# Substitutions in an antibody Fv designed against the acyl-CoA thioester hydrolase YbgC

Target, bacterial YbgC: MPKSDFQFLHRLRVRWSEADMQGIVFNGHYLTYADVALTEYWRAIGYPYPSSIERLGVDWLVVKATLEYHAPARYDDELEIGVRVGRVGNSSIRFLLEMYRGETHLIDGEIIYVTVDPSTHAPVRVPQALRQAFGLPEGPTLPPPT

Starting Fv: VH: EVQLVESGGGLIQPGGSLRLSCAASGLTGDPYGESWVRQAPGKGLEWVSVIEDYVLIGYADSVKGRFTISRDNSKNTLYLQMNSLRAEDTAVYYCARQGRYDRSWGQGTLVTVSS VL: DIQMTQSPSSLSASVGDRVTITCQASQDINYDVNWYQQKPGKAPKLLIYDANILHTGVPSRFSGSGSGTDFTFTISSLQPEDIATYYCQQYRKDKWTFGQGTRLEIK

The starting Fv lay across two neighbouring stretches of YbgC. VH mainly covered the segment from Arg87 to Arg94, where two strands flank a loop containing Gly89, Asn90 and Ser91, and it also reached the hydrophobic strand residues Ile112 and Val114. VL mainly met the loop from Pro123 to Arg125 and the nearby Asp117.

All structures were computed, and every effect reported here rests on a model's assessment of the predicted interface, not on measurement. Residues are numbered sequentially along each chain, without an antibody numbering scheme. Binder residues are marked VH or VL, and unmarked residues belong to the target. Each candidate was made from the running best and compared with it.

## 1. VH E52H, VH D53T and VL K93V

In CDR-H2, VH Glu52 hydrogen-bonded to the backbone of Asn90 and Ser91, while VH Asp53 formed a salt bridge with Arg94, hydrogen-bonded to Ser92 and touched Ile112. In CDR-L3, VL Lys93 paired with Asp117 and rested on Val124.

Replacing all three was predicted to weaken binding greatly, and the starting design remained the running best. The candidate could not be placed reliably on the target. Removing charges that complemented the site was a plausible cause, but no single substitution could be blamed.

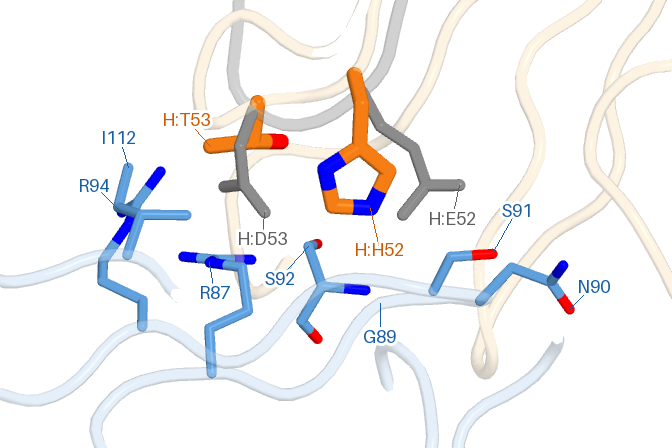
VH E52H and D53T laid onto the earlier design's pose near Asn90, Ser91, Ser92 and Arg94, with old side chains in gray, new ones in orange and target residues in blue. In every panel, a dashed line is a polar contact in that particular model; the discussion ignores those that don't recur across predictions.

## 2. VH Y32L

VH Tyr32 in CDR-H1 lay against Arg87, Val88 and Gly89. With leucine in its place, predicted binding was reduced, and the substitution was discarded.

The model found no dependable binding orientation. A flat aromatic ring probably suited this surface, where glycine leaves the backbone exposed, better than a shorter, branched side chain.

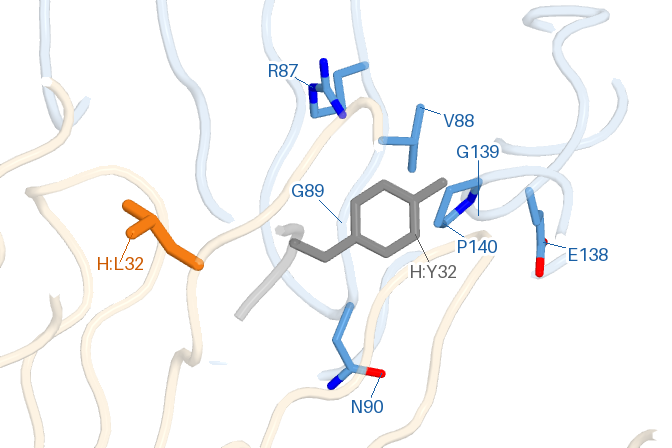
VH Y32L laid onto the earlier design's pose, beside Arg87, Val88 and Gly89.

## 3. VH R100E, VL N30E and VL D32S

VH Arg100 in CDR-H3 formed a salt bridge with Glu138. In CDR-L1, VL Asn30 had no consistent contact, and VL Asp32 lay against Arg125 in another salt bridge.

The candidate was expected to be a stronger binder and became the running best. The Fv shifted, bringing VH Leu56 onto Ser91 and taking VH Asp53 off Ile112. VH Glu100 made no lasting contact, VL Glu30 grazed Pro127 and Gln128, and VL Ser32 only brushed Arg125. These contacts did not explain the gain, though they showed that the original salt bridges at these positions could be given up.

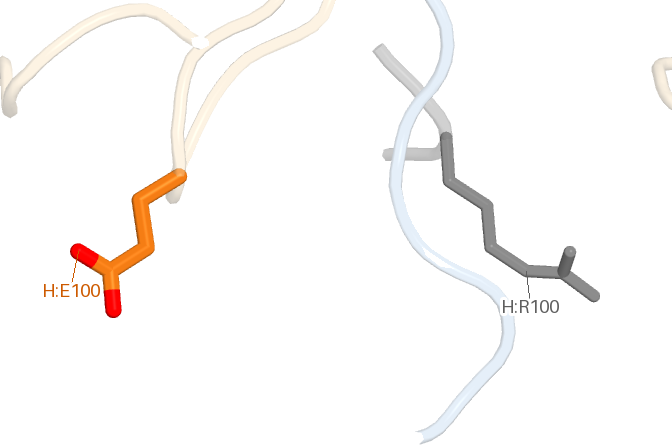
VH R100E, with the old binder laid onto the new pose and no target residue close enough to be drawn.

## 4. VH R97Y, VL Y49R and VL K93N

VH Arg97 had no regular partner on the target, and the framework residue VL Tyr49 lightly touched Glu138 and Pro144. VL Lys93 still contacted Asp117 and Val124.

Predicted binding was essentially unchanged, so none of the three was kept. VH Tyr97 stayed clear of the target, VL Arg49 grazed Glu138, and VL Asn93 had only faint contact with Asn90, Pro123 and Val124. In a shifted pose, new packing appeared on Gly89, Pro137 and Pro140. Either the salt bridge to Asp117 contributed little or these gains offset its loss.

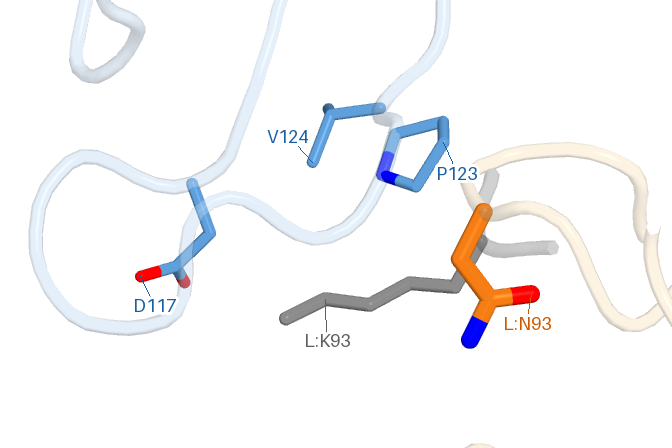
VL K93N with Asp117, Pro123 and Val124.

## 5. VL D50Y

VL Asp50 in CDR-L2 formed a salt bridge with Arg125. Tyrosine here was predicted to leave binding about the same, and aspartate was retained.

The new side chain lay against Arg125 and Gln128 and hydrogen-bonded to the latter, while the Fv moved and VH Tyr32 left Val88. Aromatic packing and a hydrogen bond apparently made a fair exchange for the charge pair.

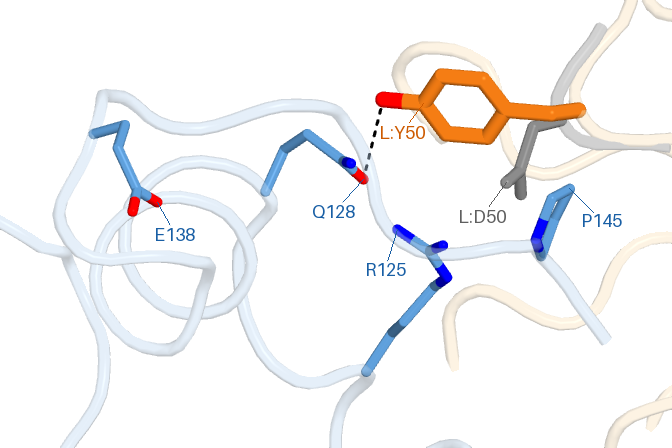
VL D50Y with Arg125 and Gln128.

## 6. VH R103Y

VH Arg103 in CDR-H3 rested on Pro144, near the target's C-terminus. The tyrosine candidate was expected to bind about as well as the running best and was not carried forward.

VH Tyr103 settled on Pro140 as the pose changed. VH Gln98 gained a hydrogen bond to the Pro140 backbone, and further packing appeared on Gly139 and Pro145. Added contact with this proline-rich tail brought no evident benefit, perhaps because the tail is mobile.

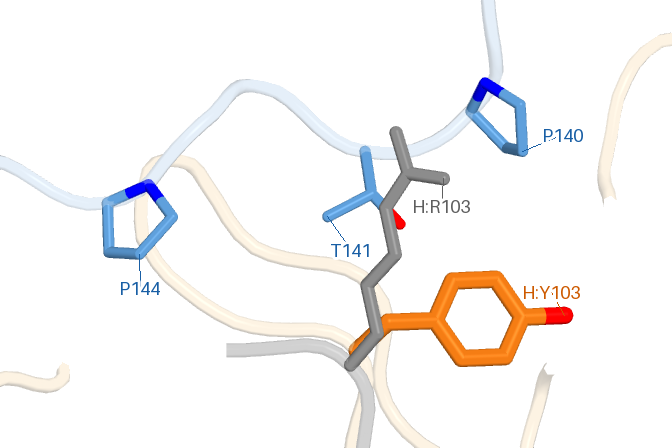
VH R103Y with Pro140, Thr141 and Pro144.

## 7. VH D53S, VH R97V, VL S32E and VL W96L

VH Asp53 now formed salt bridges with Arg87 and Arg94 and hydrogen-bonded to Ser92. VH Arg97 lacked a stable contact, VL Ser32 skimmed Arg125, and VL Trp96 lay against Asn90.

Predicted binding was sharply reduced, and the set was dropped. No trustworthy pose emerged. As in candidate 1, VH position 53 had lost its negative charge beside the target's arginines. That was a likely contributor, although the smaller side chain at VL position 96 or the other substitutions could also have mattered.

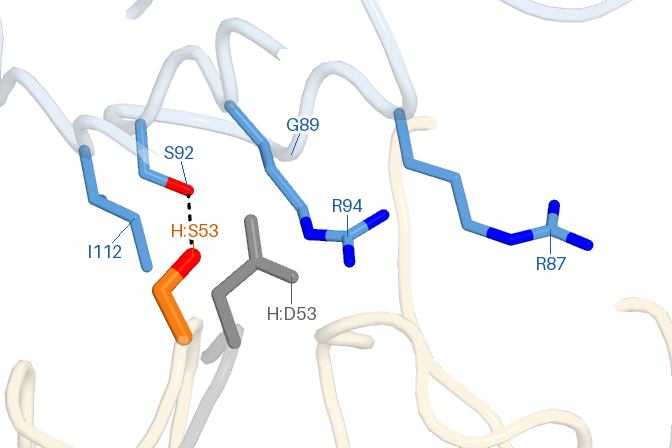
VH D53S with Arg87, Ser92 and Arg94.

## 8. VH G33F

VH Gly33 in CDR-H1 had no side chain and no persistent contact with the target. Phenylalanine alone was predicted to strengthen binding, making this the new running best.

Its ring lay against Asn90, probably filling space that glycine had left open. The Fv also moved, so that VH Tyr54 reached Lys64 and Ile112 and VH Arg103 paired with Glu138. VH Asp30 and VH Asp53 lost their salt bridges to Arg94, and VH Tyr32 left Val88. Better packing around the Asn90 loop seemed to outweigh these losses.

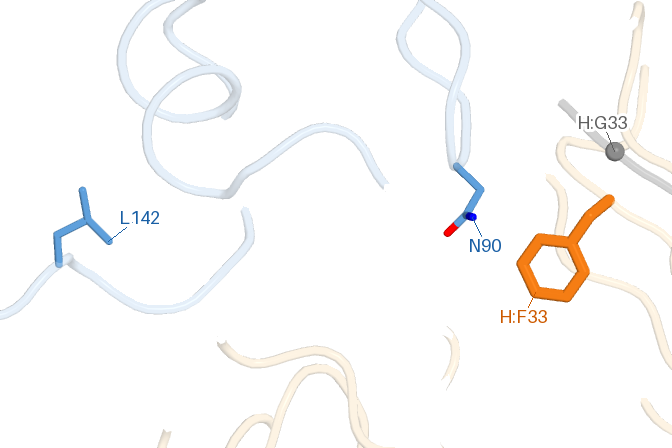
VH G33F with Asn90 and Leu142.

## 9. VH D53E, VH V55D, VH L56F and VL Y91D

VH Asp53 formed a salt bridge with Arg87, VH Val55 touched Val114 and Pro123, and VH Leu56 had no consistent partner. VL Tyr91 lay against Arg125.

Together, the substitutions improved predicted binding, and all four were carried forward. In a shifted pose, the longer VH Glu53 kept the salt bridge, packed along Arg87 and hydrogen-bonded to Ser92. VH Asp55 made no regular contact, but VH Phe56 took over Val114 and Pro123 and extended to Val63. VL Asp91 only grazed Arg125, which gained a hydrogen bond from VH Gln98 but also came close to the like-charged VH Arg103. The better reach of the acid and the coverage of the hydrophobic patch were plausible benefits, though neither was isolated.

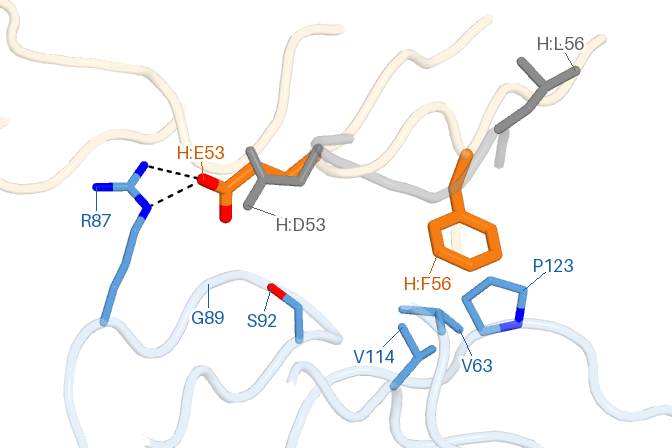
VH D53E and L56F with Arg87, Ser92, Val63, Val114 and Pro123.

## 10. VH Y32L, VL I29V and VL R92Y

VH Tyr32 covered Arg87 and Gly89, and VL Ile29 had no steady role at the interface. VL Arg92 packed against Val124 and formed a backbone-to-backbone hydrogen bond with Arg125.

This candidate was expected to be a weaker binder and was set aside. VL Tyr92 preserved the arginine's contacts and VL Val29 stayed off the target, but VH Leu32 no longer reached Arg87. Hydrogen bonds from VH Gln98 to Arg125 and from VL Glu30 to the Ala129 backbone disappeared, while new contacts formed along the tail. Given candidate 2, the leucine was the leading suspect.

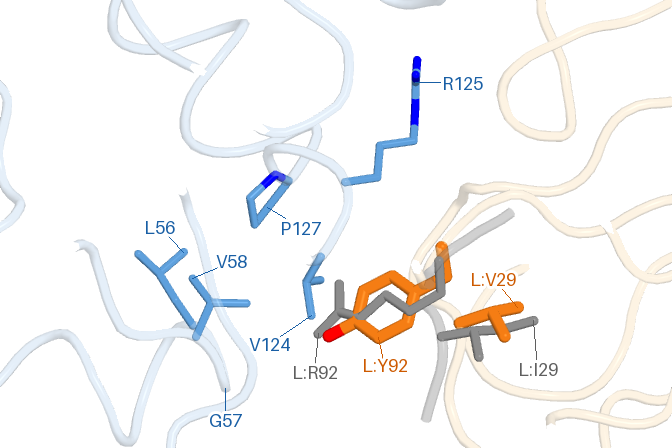
VL R92Y and I29V with Val124, Arg125 and Pro127.

## 11. VH F56I and VL D94Q

VH Phe56 lay on Val63, Val114 and Pro123, whereas VL Asp94 made only glancing contact with Asn90 and Pro123. The pair of substitutions was predicted to strengthen binding and entered the running best.

VH Ile56 gave up Val63 but held Val114 and Pro123. VL Gln94 packed against Pro123 and hydrogen-bonded to it, backbone to backbone. Hydrogen bonds from VH Glu53 to Ser92 and from VH Gln98 to Arg125 were lost. A compact hydrophobic residue and a neutral neighbour may have fitted more closely around the proline, but their contributions could not be separated.

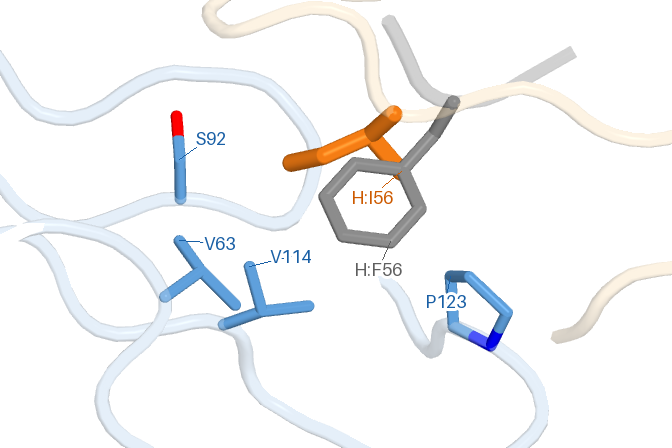
VH F56I with Val63, Val114 and Pro123.

## 12. VH F33G and VL R92Q

VH Phe33 rested on Asn90, and VL Arg92 contacted Val124 and the Arg125 backbone. With glycine and glutamine at these positions, predicted binding was reduced, and the running best stood.

VH Gly33 scarcely touched Asn90, and VH Glu52 lost its packing on Asn90 and its hydrogen bond to the Ser91 backbone. VL Gln92 kept the backbone bond but left Val124. The result agreed with candidate 8 and suggested that the phenylalanine also helped seat the loop against VH Glu52, although the VL substitution may have shared in the loss.

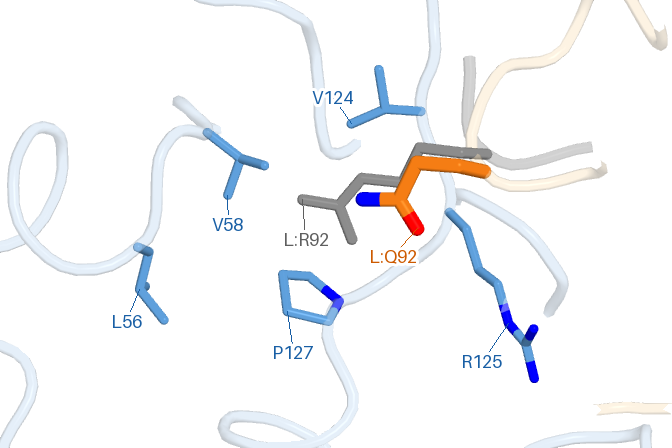
VL R92Q with Val124 and Arg125.

## 13. VH Y32N, VH F33T and VH Y54W

All three original residues were aromatic: VH Tyr32 lay on Arg87 and Gly89, VH Phe33 on Asn90, and VH Tyr54 on Ser92 and Ile112. Exchanging them was predicted to weaken binding, so the candidate was not kept.

VH Asn32 hydrogen-bonded to Arg87 and touched Gly89, VH Thr33 still met Asn90, and VH Trp54 lay on Lys64 and Ile112. VL Gln94 lost its backbone bond to Pro123. Small polar residues in CDR-H1 probably covered the loop less fully than the rings had, while the tryptophan's own effect remained unknown.

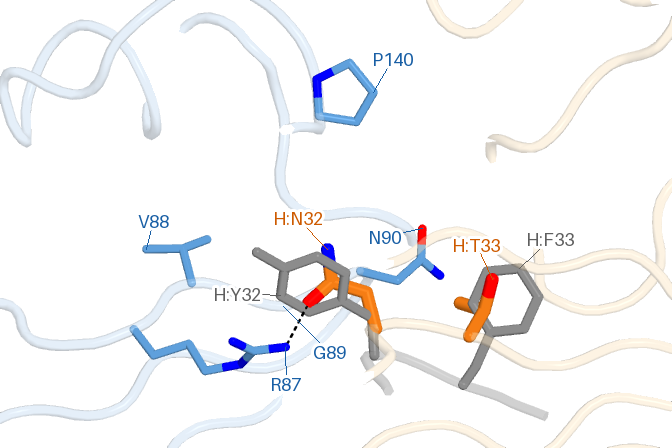
VH Y32N and F33T with Arg87, Gly89 and Asn90.

## 14. VH E53Q

VH Glu53 packed along Arg87 and formed a salt bridge with it. The glutamine variant was expected to be a weaker binder, and glutamate stayed.

VH Gln53 kept the packing but lost the salt bridge, and Arg87 paired with VH Asp30 instead without making up the difference. Because glutamine has nearly the shape of glutamate, this was the clearest evidence that the negative charge itself mattered here.

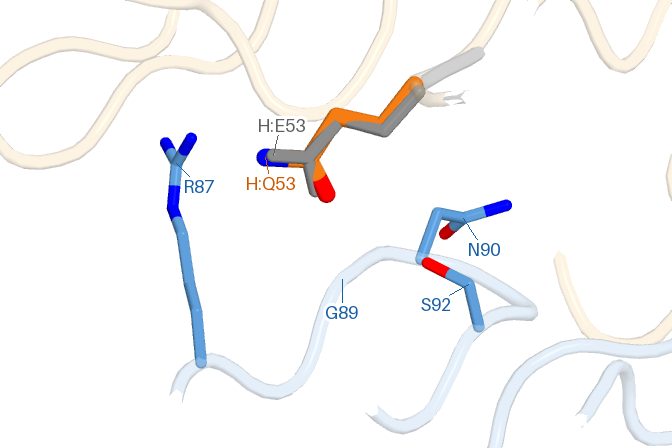
VH E53Q with Arg87 and Ser92.

## 15. VH Y54H, VL E30W, VL R92L and VL K93R

VH Tyr54 touched Ser92 and Ile112. VL Glu30 lay against Pro127 and Gln128 and hydrogen-bonded to the Gln128 backbone. VL Arg92 and VL Lys93 both packed against Val124, the former also bonding to the Arg125 backbone and the latter pairing with Asp117.

Predicted binding was greatly reduced, and the candidate was discarded. VH His54 lost Ser92, VL Trp30 lost Gln128, and VL Leu92 lost Val124 while keeping its backbone bond. VL Arg93 reproduced the lysine's contacts. The decline may have reflected several losses adding up across both chains.

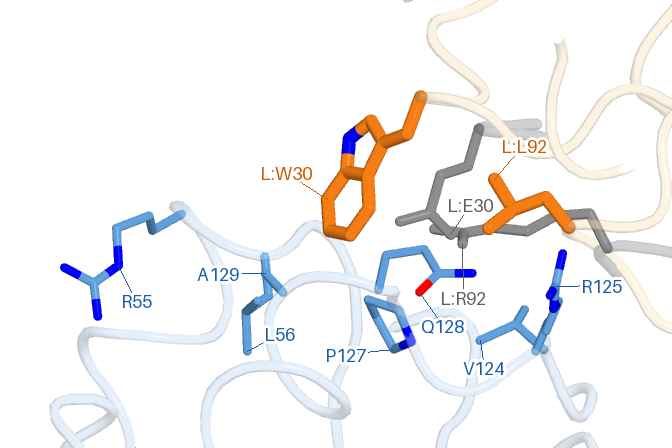
VL E30W and R92L with Val124, Arg125, Pro127 and Gln128.

## The final design

Candidate 11 was the best overall, with a confidently modelled interface and far stronger predicted binding than the starting Fv. Relative to the start, it carried VH G33F, D53E, V55D, L56I and R100E, together with VL N30E, D32S, Y91D and D94Q.

Final Fv: VH: EVQLVESGGGLIQPGGSLRLSCAASGLTGDPYFESWVRQAPGKGLEWVSVIEEYDIIGYADSVKGRFTISRDNSKNTLYLQMNSLRAEDTAVYYCARQGEYDRSWGQGTLVTVSS VL: DIQMTQSPSSLSASVGDRVTITCQASQDIEYSVNWYQQKPGKAPKLLIYDANILHTGVPSRFSGSGSGTDFTFTISSLQPEDIATYYCQQDRKQKWTFGQGTRLEIK

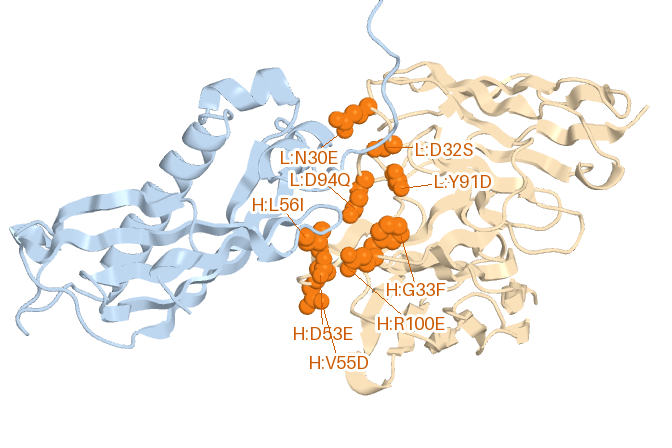
The whole final complex, with the target in pale blue, the binder in pale orange and the side chains that differ from the start as orange spheres.

## What the predictions favored on YbgC

The best-supported preferences, each backed by a single substitution, lay around the segment from Arg87 to Asn90. The predictions favored tyrosine at VH position 32 over Arg87 and Gly89, phenylalanine at VH position 33 against Asn90, and an acid at VH position 53 to pair with Arg87. Beside them, the final model had VH Glu52 hydrogen-bonding to Asn90 and Ser91, VH Tyr54 on Ile112, and a hydrophobic side chain, VH Ile56, on Val114 and Pro123.

Evidence for VL came mostly from combined substitutions. The favored arrangement had VL Arg92 and VL Gln94 bonding backbone to backbone with Arg125 and Pro123, VL Lys93 meeting Asp117 and Val124, and VL Glu30 against Pro127 and Gln128. Either aspartate or tyrosine served at VL position 50, facing Arg125.

The predictions argued against neutralizing VH position 53 or replacing the aromatic residues at VH positions 32 and 33 with smaller ones. Every candidate that replaced VL Arg92 was also predicted to bind more weakly, though always alongside other changes. Extra contacts with the C-terminal tail brought no clear advantage, and several salt bridges, including those to Arg94 and Glu138, were lost as predicted binding improved.